Engineer: An arginine stands out on one strand of this site, beside a pocket lined with hydrophobic side chains and histidines. The target is a cupin domain-containing protein from Aneurinibacillus, and the binder is a nanobody, numbered sequentially rather than by an antibody scheme.

Target: MQVVKLKNLIEEKQIARAKVLSFDKGDIVNLQVKTGEKIARHQTPCDAVVTVVSGEVLFSAGEEAVRLTPGMLIHLKPHEDHELLAIEDASLLVMKIGENRNCGHHG

Starting binder: QVQLVESGGGLVQPGGRLRLSCAASGFTFKSFAMQWYRQSPGTERELVAAINADGKPTDYGDSVKGRFTISRDNAKTTVYLEMNSLKPEDTATYYCSAYTLTEGYWGRGTQVTVSS

The two are predicted to dock like this:
Amino acid sequence: MQVVKLKNLIEEKQIARAKVLSFDKGDIVNLQVKTGEKIARHQTPCDAVVTVVSGEVLFSAGEEAVRLTPGMLIHLKPHEDHELLAIEDASLLVMKIGENRNCGHHG
Amino acid sequence: QVQLVESGGGLVQPGGRLRLSCAASGFTFKSFAMQWYRQSPGTERELVAAINADGKPTDYGDSVKGRFTISRDNAKTTVYLEMNSLKPEDTATYYCSAYTLTEGYWGRGTQVTVSS
Repeated sequence: MQVVKLKNLIEEKQIARAKVLSFDKGDIVNLQVKTGEKIARHQTPCDAVVTVVSGEVLFSAGEEAVRLTPGMLIHLKPHEDHELLAIEDASLLVMKIGENRNCGHHG
Repeated sequence: QVQLVESGGGLVQPGGRLRLSCAASGFTFKSFAMQWYRQSPGTERELVAAINADGKPTDYGDSVKGRFTISRDNAKTTVYLEMNSLKPEDTATYYCSAYTLTEGYWGRGTQVTVSS
């Protein structure tokens, strides 16, 4: 059993990422983004699930956009392009599902 | 090993032009959004330009709109910043970065100095 407590990473950074859990079939990253910051459209080769721990983001994929708030989840299919805009200072968990070498990350 | 290597910086007079390049390796370049940031001593790092994975420019800093152009060549795994009508205020270290929701990489930067 591995337990992780999330920390505030954006006191001095506009965007921060911490890999908080990693195992054979997935990675979980805590993404933290200050209000107004954007992550431009991109894609990943594996399934991903995004959930908001705190704050609010506008999340866009394909032609759809949704305001994500705590208690909501979004699923991204492989190669589905997406982008994110922080409406408030936000903390998210991004769960990449699949073997690490198959998720488009090196080695 | 992920690497982002900026080049093309230097000393230029006001009104001049430069083209920055960022050569990328060690990741699936065509899947990543790319950005240019800059930082002067004593200031916060600021966004200069951003480009989608599909090659569409998406954002320019207000102070560079109309003067700077971001582009990418997925076959050469390289992102570019064309800088025209340079001003002393553009003096900074320019950093290339590559982002997804879960990954963020930075280059070491290249210095641009605009001075008469």

How do they meet?

Analyst: The binder's CDR3 runs along that arginine, Arg17, and reaches into the pocket, while CDR1 and CDR2 meet the target loop from Ala40 to Gln43. All structures and outcomes here are computed predictions, so real binding may differ.

Engineer: Take E103Q. The binder's Glu103 makes a backbone hydrogen bond to the target's Arg17 and a salt bridge with its Lys96. How does the mutant compare with the starting baseline?

Analyst: It probably underperforms by a wide margin, and no reliable complex emerges. Glutamine keeps the shape but drops the charge, which suggests that a negative charge matters beside these basic residues.

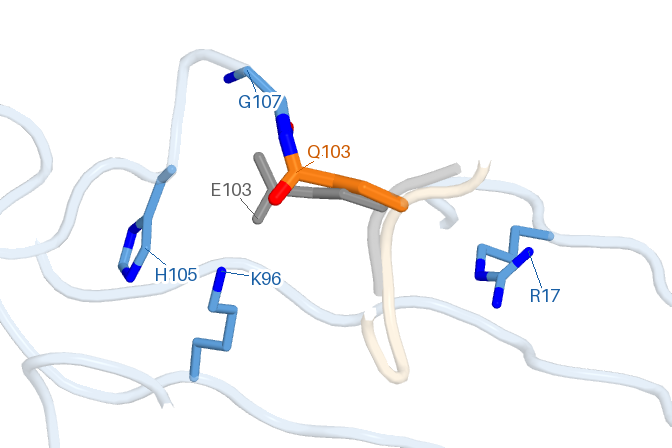
E103Q near the target's Arg17 and Lys96, with the old side chain gray, the new one orange and target residues blue. The close-ups each come from a single predicted structure, whose polar contacts are dashed; a bond that most other predictions lack is treated as absent in the text.

Engineer: Is A53S/G104A likely to strengthen binding? The binder's Ala53 shares a backbone hydrogen bond with the target's Arg41, and its Gly104 only grazes Arg17.

Analyst: Yes, likely, and this becomes the baseline. Ser53 keeps the backbone bond, while Ala104 rests against Arg17. The added methyl may fill a small gap, but the substitutions arrive together, so neither can take the credit.

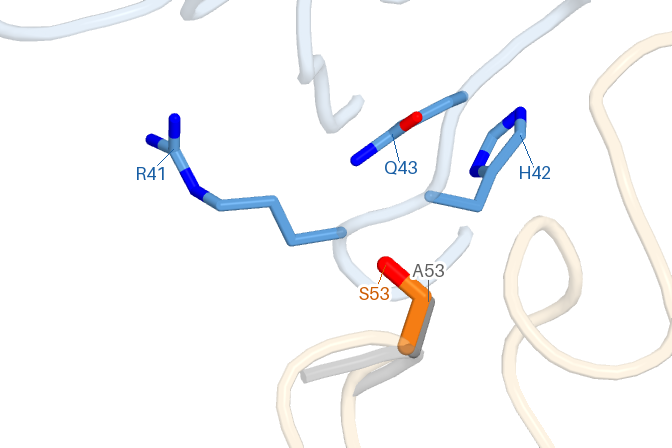
A53S beside the target's Arg41, His42 and Gln43.

Engineer: The binder's Phe32 just brushes the target's His42. Does F32R improve recognition?

Analyst: No, predicted recognition worsens sharply, with no dependable placement of the binder. With so little direct contact, the ring may serve mainly to support CDR1, a job that a flexible, charged arginine could do poorly.

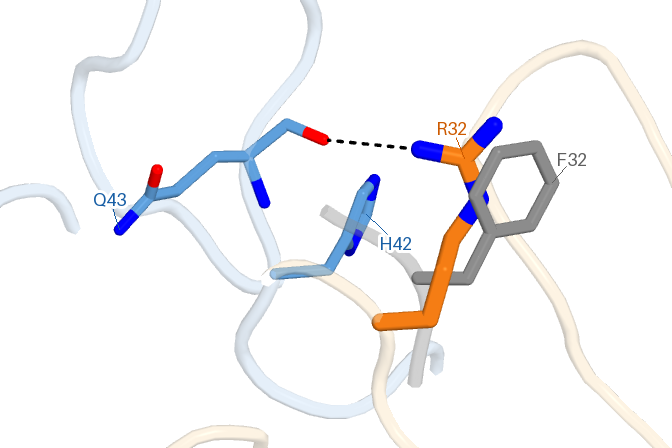
F32R near the target's His42 and Gln43.

Engineer: A104S changes the binder alanine lying against the target's Arg17. Does it improve, impair or maintain binding?

Analyst: It likely impairs it severely, and the binder finds no convincing position. A hydroxyl may be unwelcome there, but the contacts don't explain so large an effect.

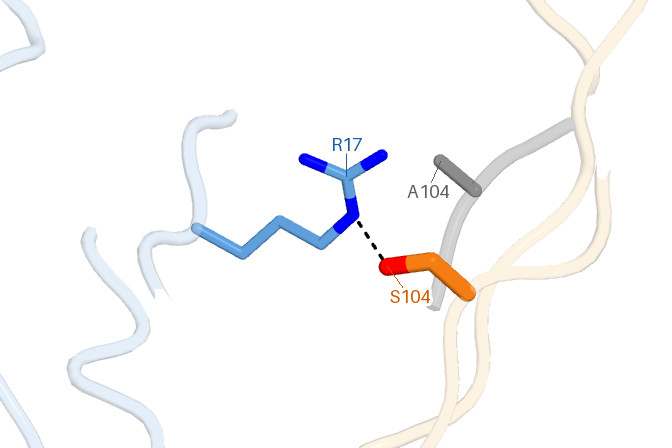
A104S beside the target's Arg17.

Engineer: How does S53P compare with the baseline? The binder's Ser53 has that backbone bond to the target's Arg41.

Analyst: It probably falls short. Pro53 loses the bond and only skims the target's Gln43. The binder's Asn52 also loses its hold on Arg41, and its Ser31 loses a backbone bond to Gln43. Proline has no amide hydrogen and restricts the backbone, which could unsettle this whole run of bonds.

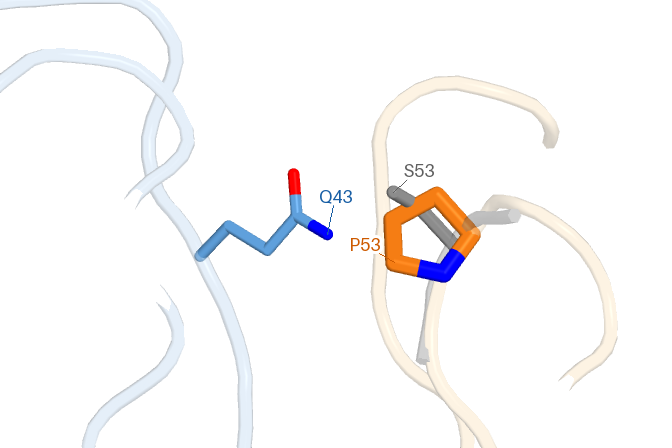
S53P near the target's Gln43, with the old binder laid onto the new pose.

Engineer: The binder's Thr100 bonds through its backbone to the target's Arg17 and leans on His42. Is T100N likely to strengthen binding?

Analyst: No, it probably weakens it. Asn100 keeps both interactions, so the contacts don't account for the drop. Threonine's compact, branched side chain may hold the extended backbone better.

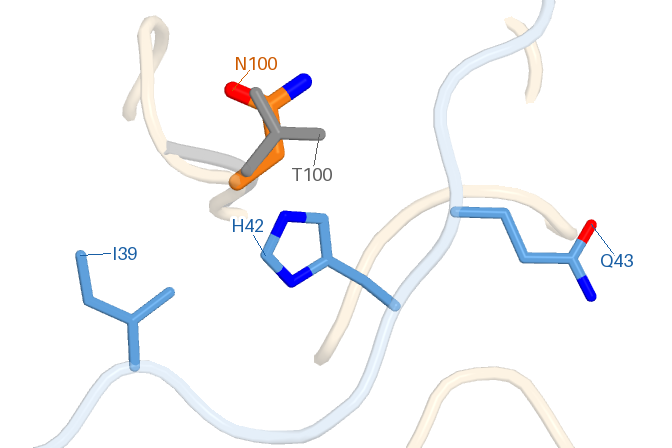
T100N among the target's Ile39, His42 and Gln43.

Engineer: Does T100Y, at the same threonine between the target's Arg17 and His42, improve recognition?

Analyst: No, recognition is expected to be far worse, and no trustworthy pose remains. The ring is probably too large for the space. Both replacements are consistent with a preference for something small and branched.

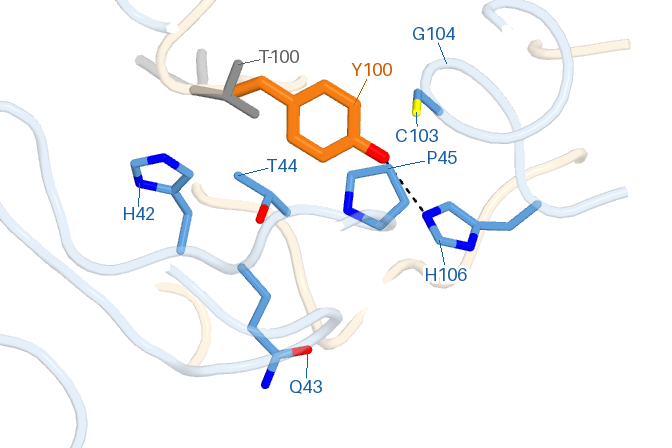
T100Y near the target's His42, Gln43, Thr44 and Pro45.

Engineer: In the binder, Tyr99 lies against the target's Arg17, and Thr102 against Val29, Val94 and Lys96. What is the estimate for Y99M/T102K?

Analyst: It likely impairs binding greatly, leaving the complex unresolved. Methionine gives up an aromatic face that suits arginine, and lysine brings positive charge toward the target's Lys96. Either or both could be responsible.

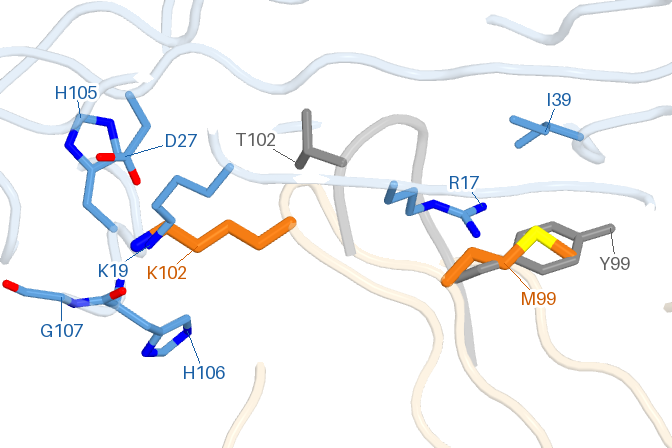
Y99M/T102K laid onto the earlier design's pose, near the target's Arg17, Lys19, Asp27 and Ile39.

Engineer: How does A33V/A104Q measure up? The binder's Ala33 sits against the target's Ala40, and its Ala104 against Arg17.

Analyst: It probably underperforms the baseline. The binder shifts, with Val33 grazing the target's Ile39 and Gln104 hydrogen bonding to Arg17. The binder's Ser31 trades its bond to Gln43 for one to Arg41, its Asn52 moves from Arg41 to Lys38, and its Leu47 meets Lys13. Extra bulk at either position may push the loops out of register, and the new contacts apparently don't compensate.

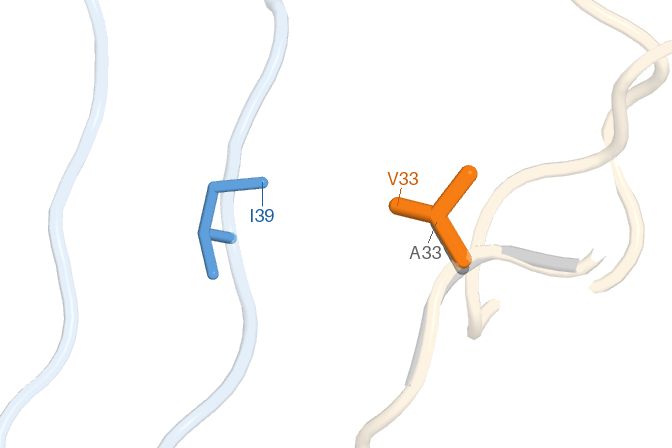
A33V near the target's Ile39, with the old binder laid onto the new pose.

Engineer: The binder's Leu101 fills the pocket formed by the target's Leu31, Ile39, His42, Phe59, His82, Leu84 and Val94, and its backbone bonds to Arg17 and His42. Ala104 of the binder still touches Arg17. Is L101G/A104Q likely to strengthen binding?

Analyst: No, it probably weakens it drastically, and no credible binding mode appears. Glycine would leave the pocket empty, which makes it the likelier cause, although the mutant doesn't isolate it.

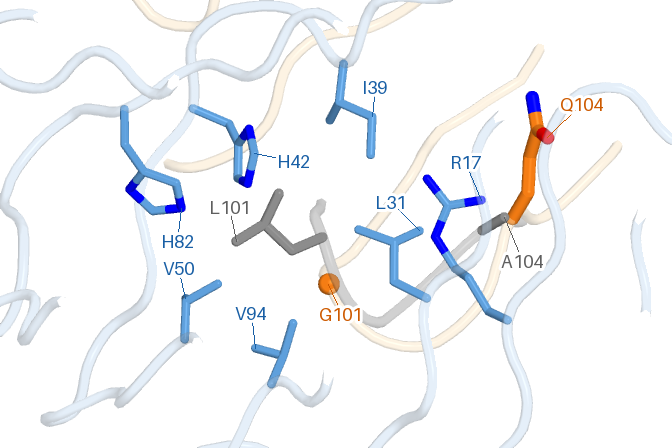
L101G/A104Q laid onto the earlier design's pose, with the target's Arg17, Leu31, Ile39, His42, His82 and Val94.

Engineer: Does A33W improve recognition? That binder alanine is in contact with the target's Ala40.

Analyst: No, modelled recognition falls steeply, and the binder's position becomes uncertain. Two alanines meeting suggests a close approach, with little room for an indole ring.

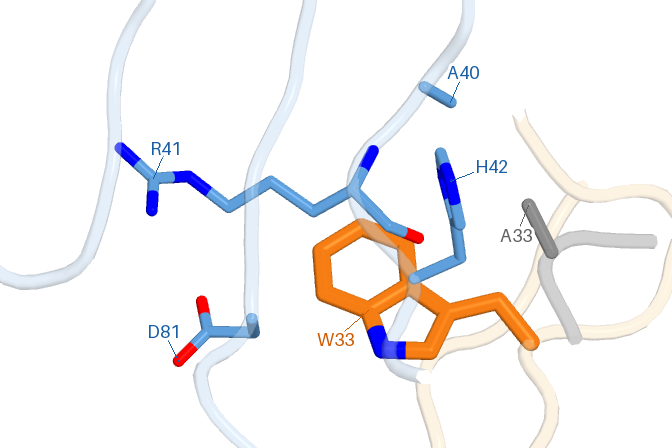
A33W beside the target's Ala40, Arg41 and His42.

Engineer: What is the estimate for L101Q alone, replacing the binder leucine in the pocket?

Analyst: It likely impairs binding heavily, with no well-defined complex. Glutamine is of similar size, but burying its amide among mostly nonpolar residues is probably costly. The pocket appears to need hydrophobic character as well as volume.

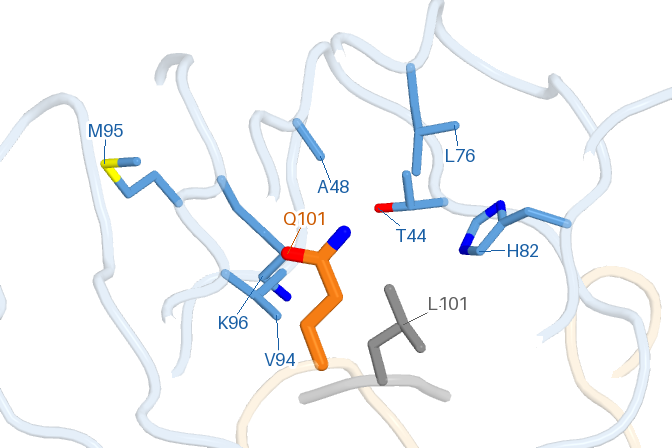
L101Q laid onto the earlier design's pose, near the target's His82, Val94 and Lys96.

Engineer: The binder's Ser31 touches the target's Gln43 and shares a backbone bond with it. How does S31L compare?

Analyst: It probably outperforms the baseline, and it is carried forward. The binder's new Leu31 keeps both interactions and also reaches the target's Pro45. Covering that nonpolar ring without disturbing the backbone is a plausible source of the gain.

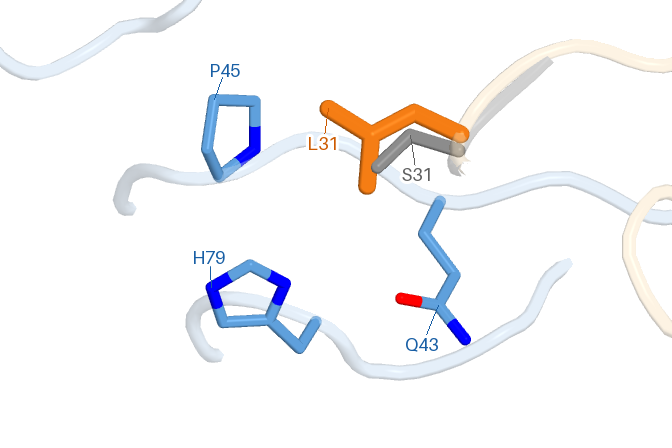
S31L near the target's Gln43, Pro45 and His79.

Engineer: Is L31W likely to strengthen binding, given that this binder leucine contacts the target's Gln43 and Pro45?

Analyst: No, it probably weakens it. Trp31 retains those contacts and adds the target's His79, but the binder's Ser53 loses contact with His42. The larger ring may nudge the neighboring loop away, so leucine stays.

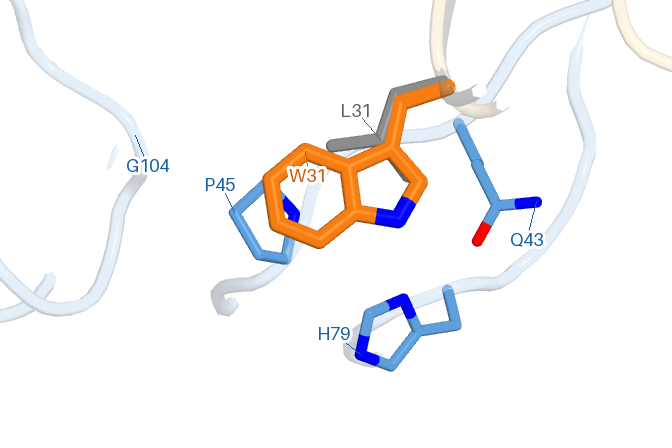
L31W near the target's Gln43, Pro45 and His79.

Engineer: The binder's Thr58, in CDR2, makes only glancing contact with the target's Lys38 and Ala40. Does T58A improve recognition?

Analyst: Yes, predicted recognition improves, and this is the new baseline. Ala58 touches the same residues just as lightly, and the binder's Asp59 actually loses its salt bridge with Lys38. The contacts don't explain the gain, though that bridge seems dispensable.

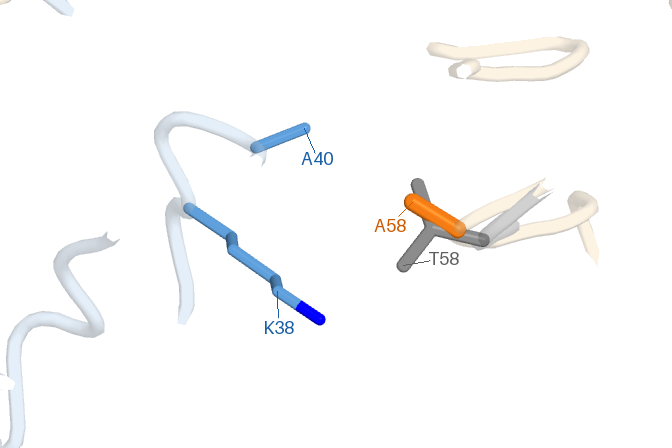
T58A near the target's Lys38 and Ala40.

Engineer: On this baseline, the binder's Ser53 still bonds to the backbone of the target's Arg41. Does S53P improve, impair or maintain binding here?

Analyst: It likely impairs it, this time severely, and no reliable pose is found. As before, proline probably cannot sustain the backbone pairing.

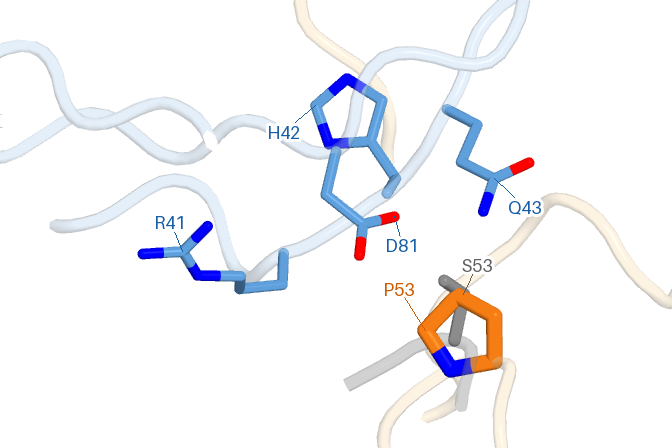
S53P beside the target's Arg41, His42, Gln43 and Asp81.

Engineer: How does G26M/F32G compare? The binder's Gly26 brushes the target's His105 and Gly107, and its Phe32 brushes His42 and His105.

Analyst: It probably performs far below the baseline, with the arrangement of the chains left in doubt. Losing a flexible glycine or a supporting ring could each distort CDR1. The result fits F32R, but the two substitutions can't be separated.

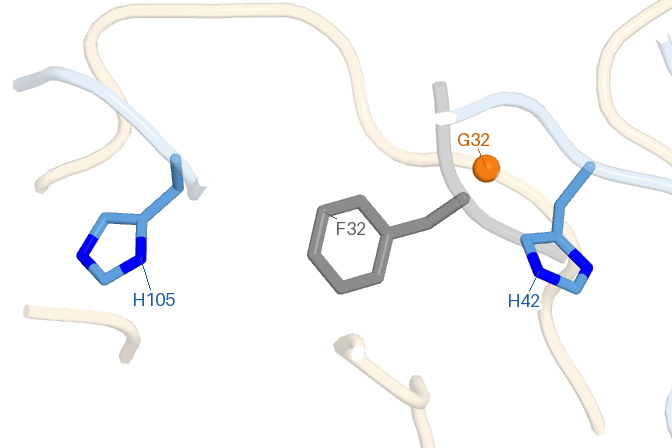
F32G laid onto the earlier design's pose, near the target's His42 and His105.

Engineer: Is S53G/Y105L likely to strengthen binding? The binder's Ser53 pairs with the target's Arg41, and its Tyr105 lightly touches the target's His105.

Analyst: No, it probably weakens it. Gly53 keeps the backbone bond, while Leu105 has no lasting contact with the target. The binder's Phe27 and Glu103 both pick up the target's His106, apparently without making up the difference. A looser CDR2 or the missing aromatic ring could be the cause.

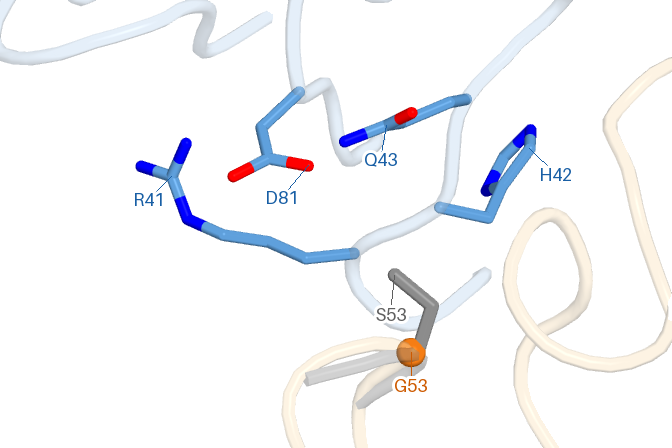
S53G beside the target's Arg41, His42, Gln43 and Asp81.

Engineer: Which design comes out best overall?

Analyst: The one carrying S31L/A53S/T58A/G104A. It is predicted to be far better than the start, with a confidently modelled interface.

Final binder: QVQLVESGGGLVQPGGRLRLSCAASGFTFKLFAMQWYRQSPGTERELVAAINSDGKPADYGDSVKGRFTISRDNAKTTVYLEMNSLKPEDTATYYCSAYTLTEAYWGRGTQVTVSS

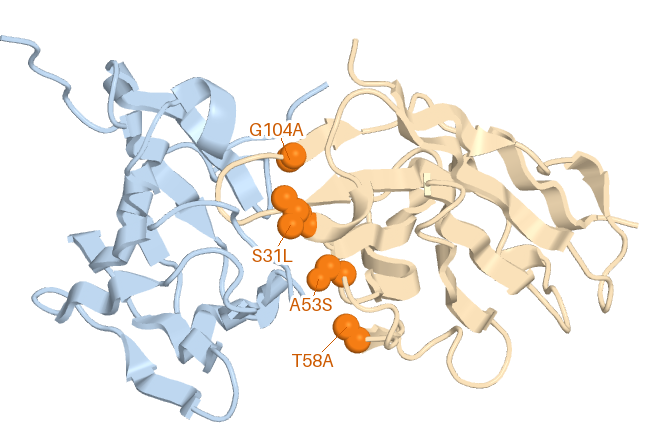
The whole final complex, with the target pale blue, the binder pale orange and the side chains that differ from the start as orange spheres.

Engineer: So what does this target want from a binder?

Analyst: The predictions favor a hydrophobic anchor, the binder's Leu101, in the pocket, with the CDR3 backbone bonded to the target's Arg17 and His42. Around it they favor compact Thr100 and Ala104, and keeping Tyr99 and Thr102, though those two are changed only together. They also favor an acidic binder residue at 103, even though in the final model Glu103 bonds to the target's Arg17 and His105 while Thr102 bonds to Lys96.

Along the target's Ala40 to Pro45 loop, they favor backbone pairing from binder positions 31 and 53, a medium hydrophobic side chain at 31, phenylalanine at 32 and small residues at 33, 53 and 58. In the binder, they argue against proline at 53, large rings at 31, 33 or 100, serine at 104, a neutral amide at 103 and a polar side chain in place of the leucine anchor.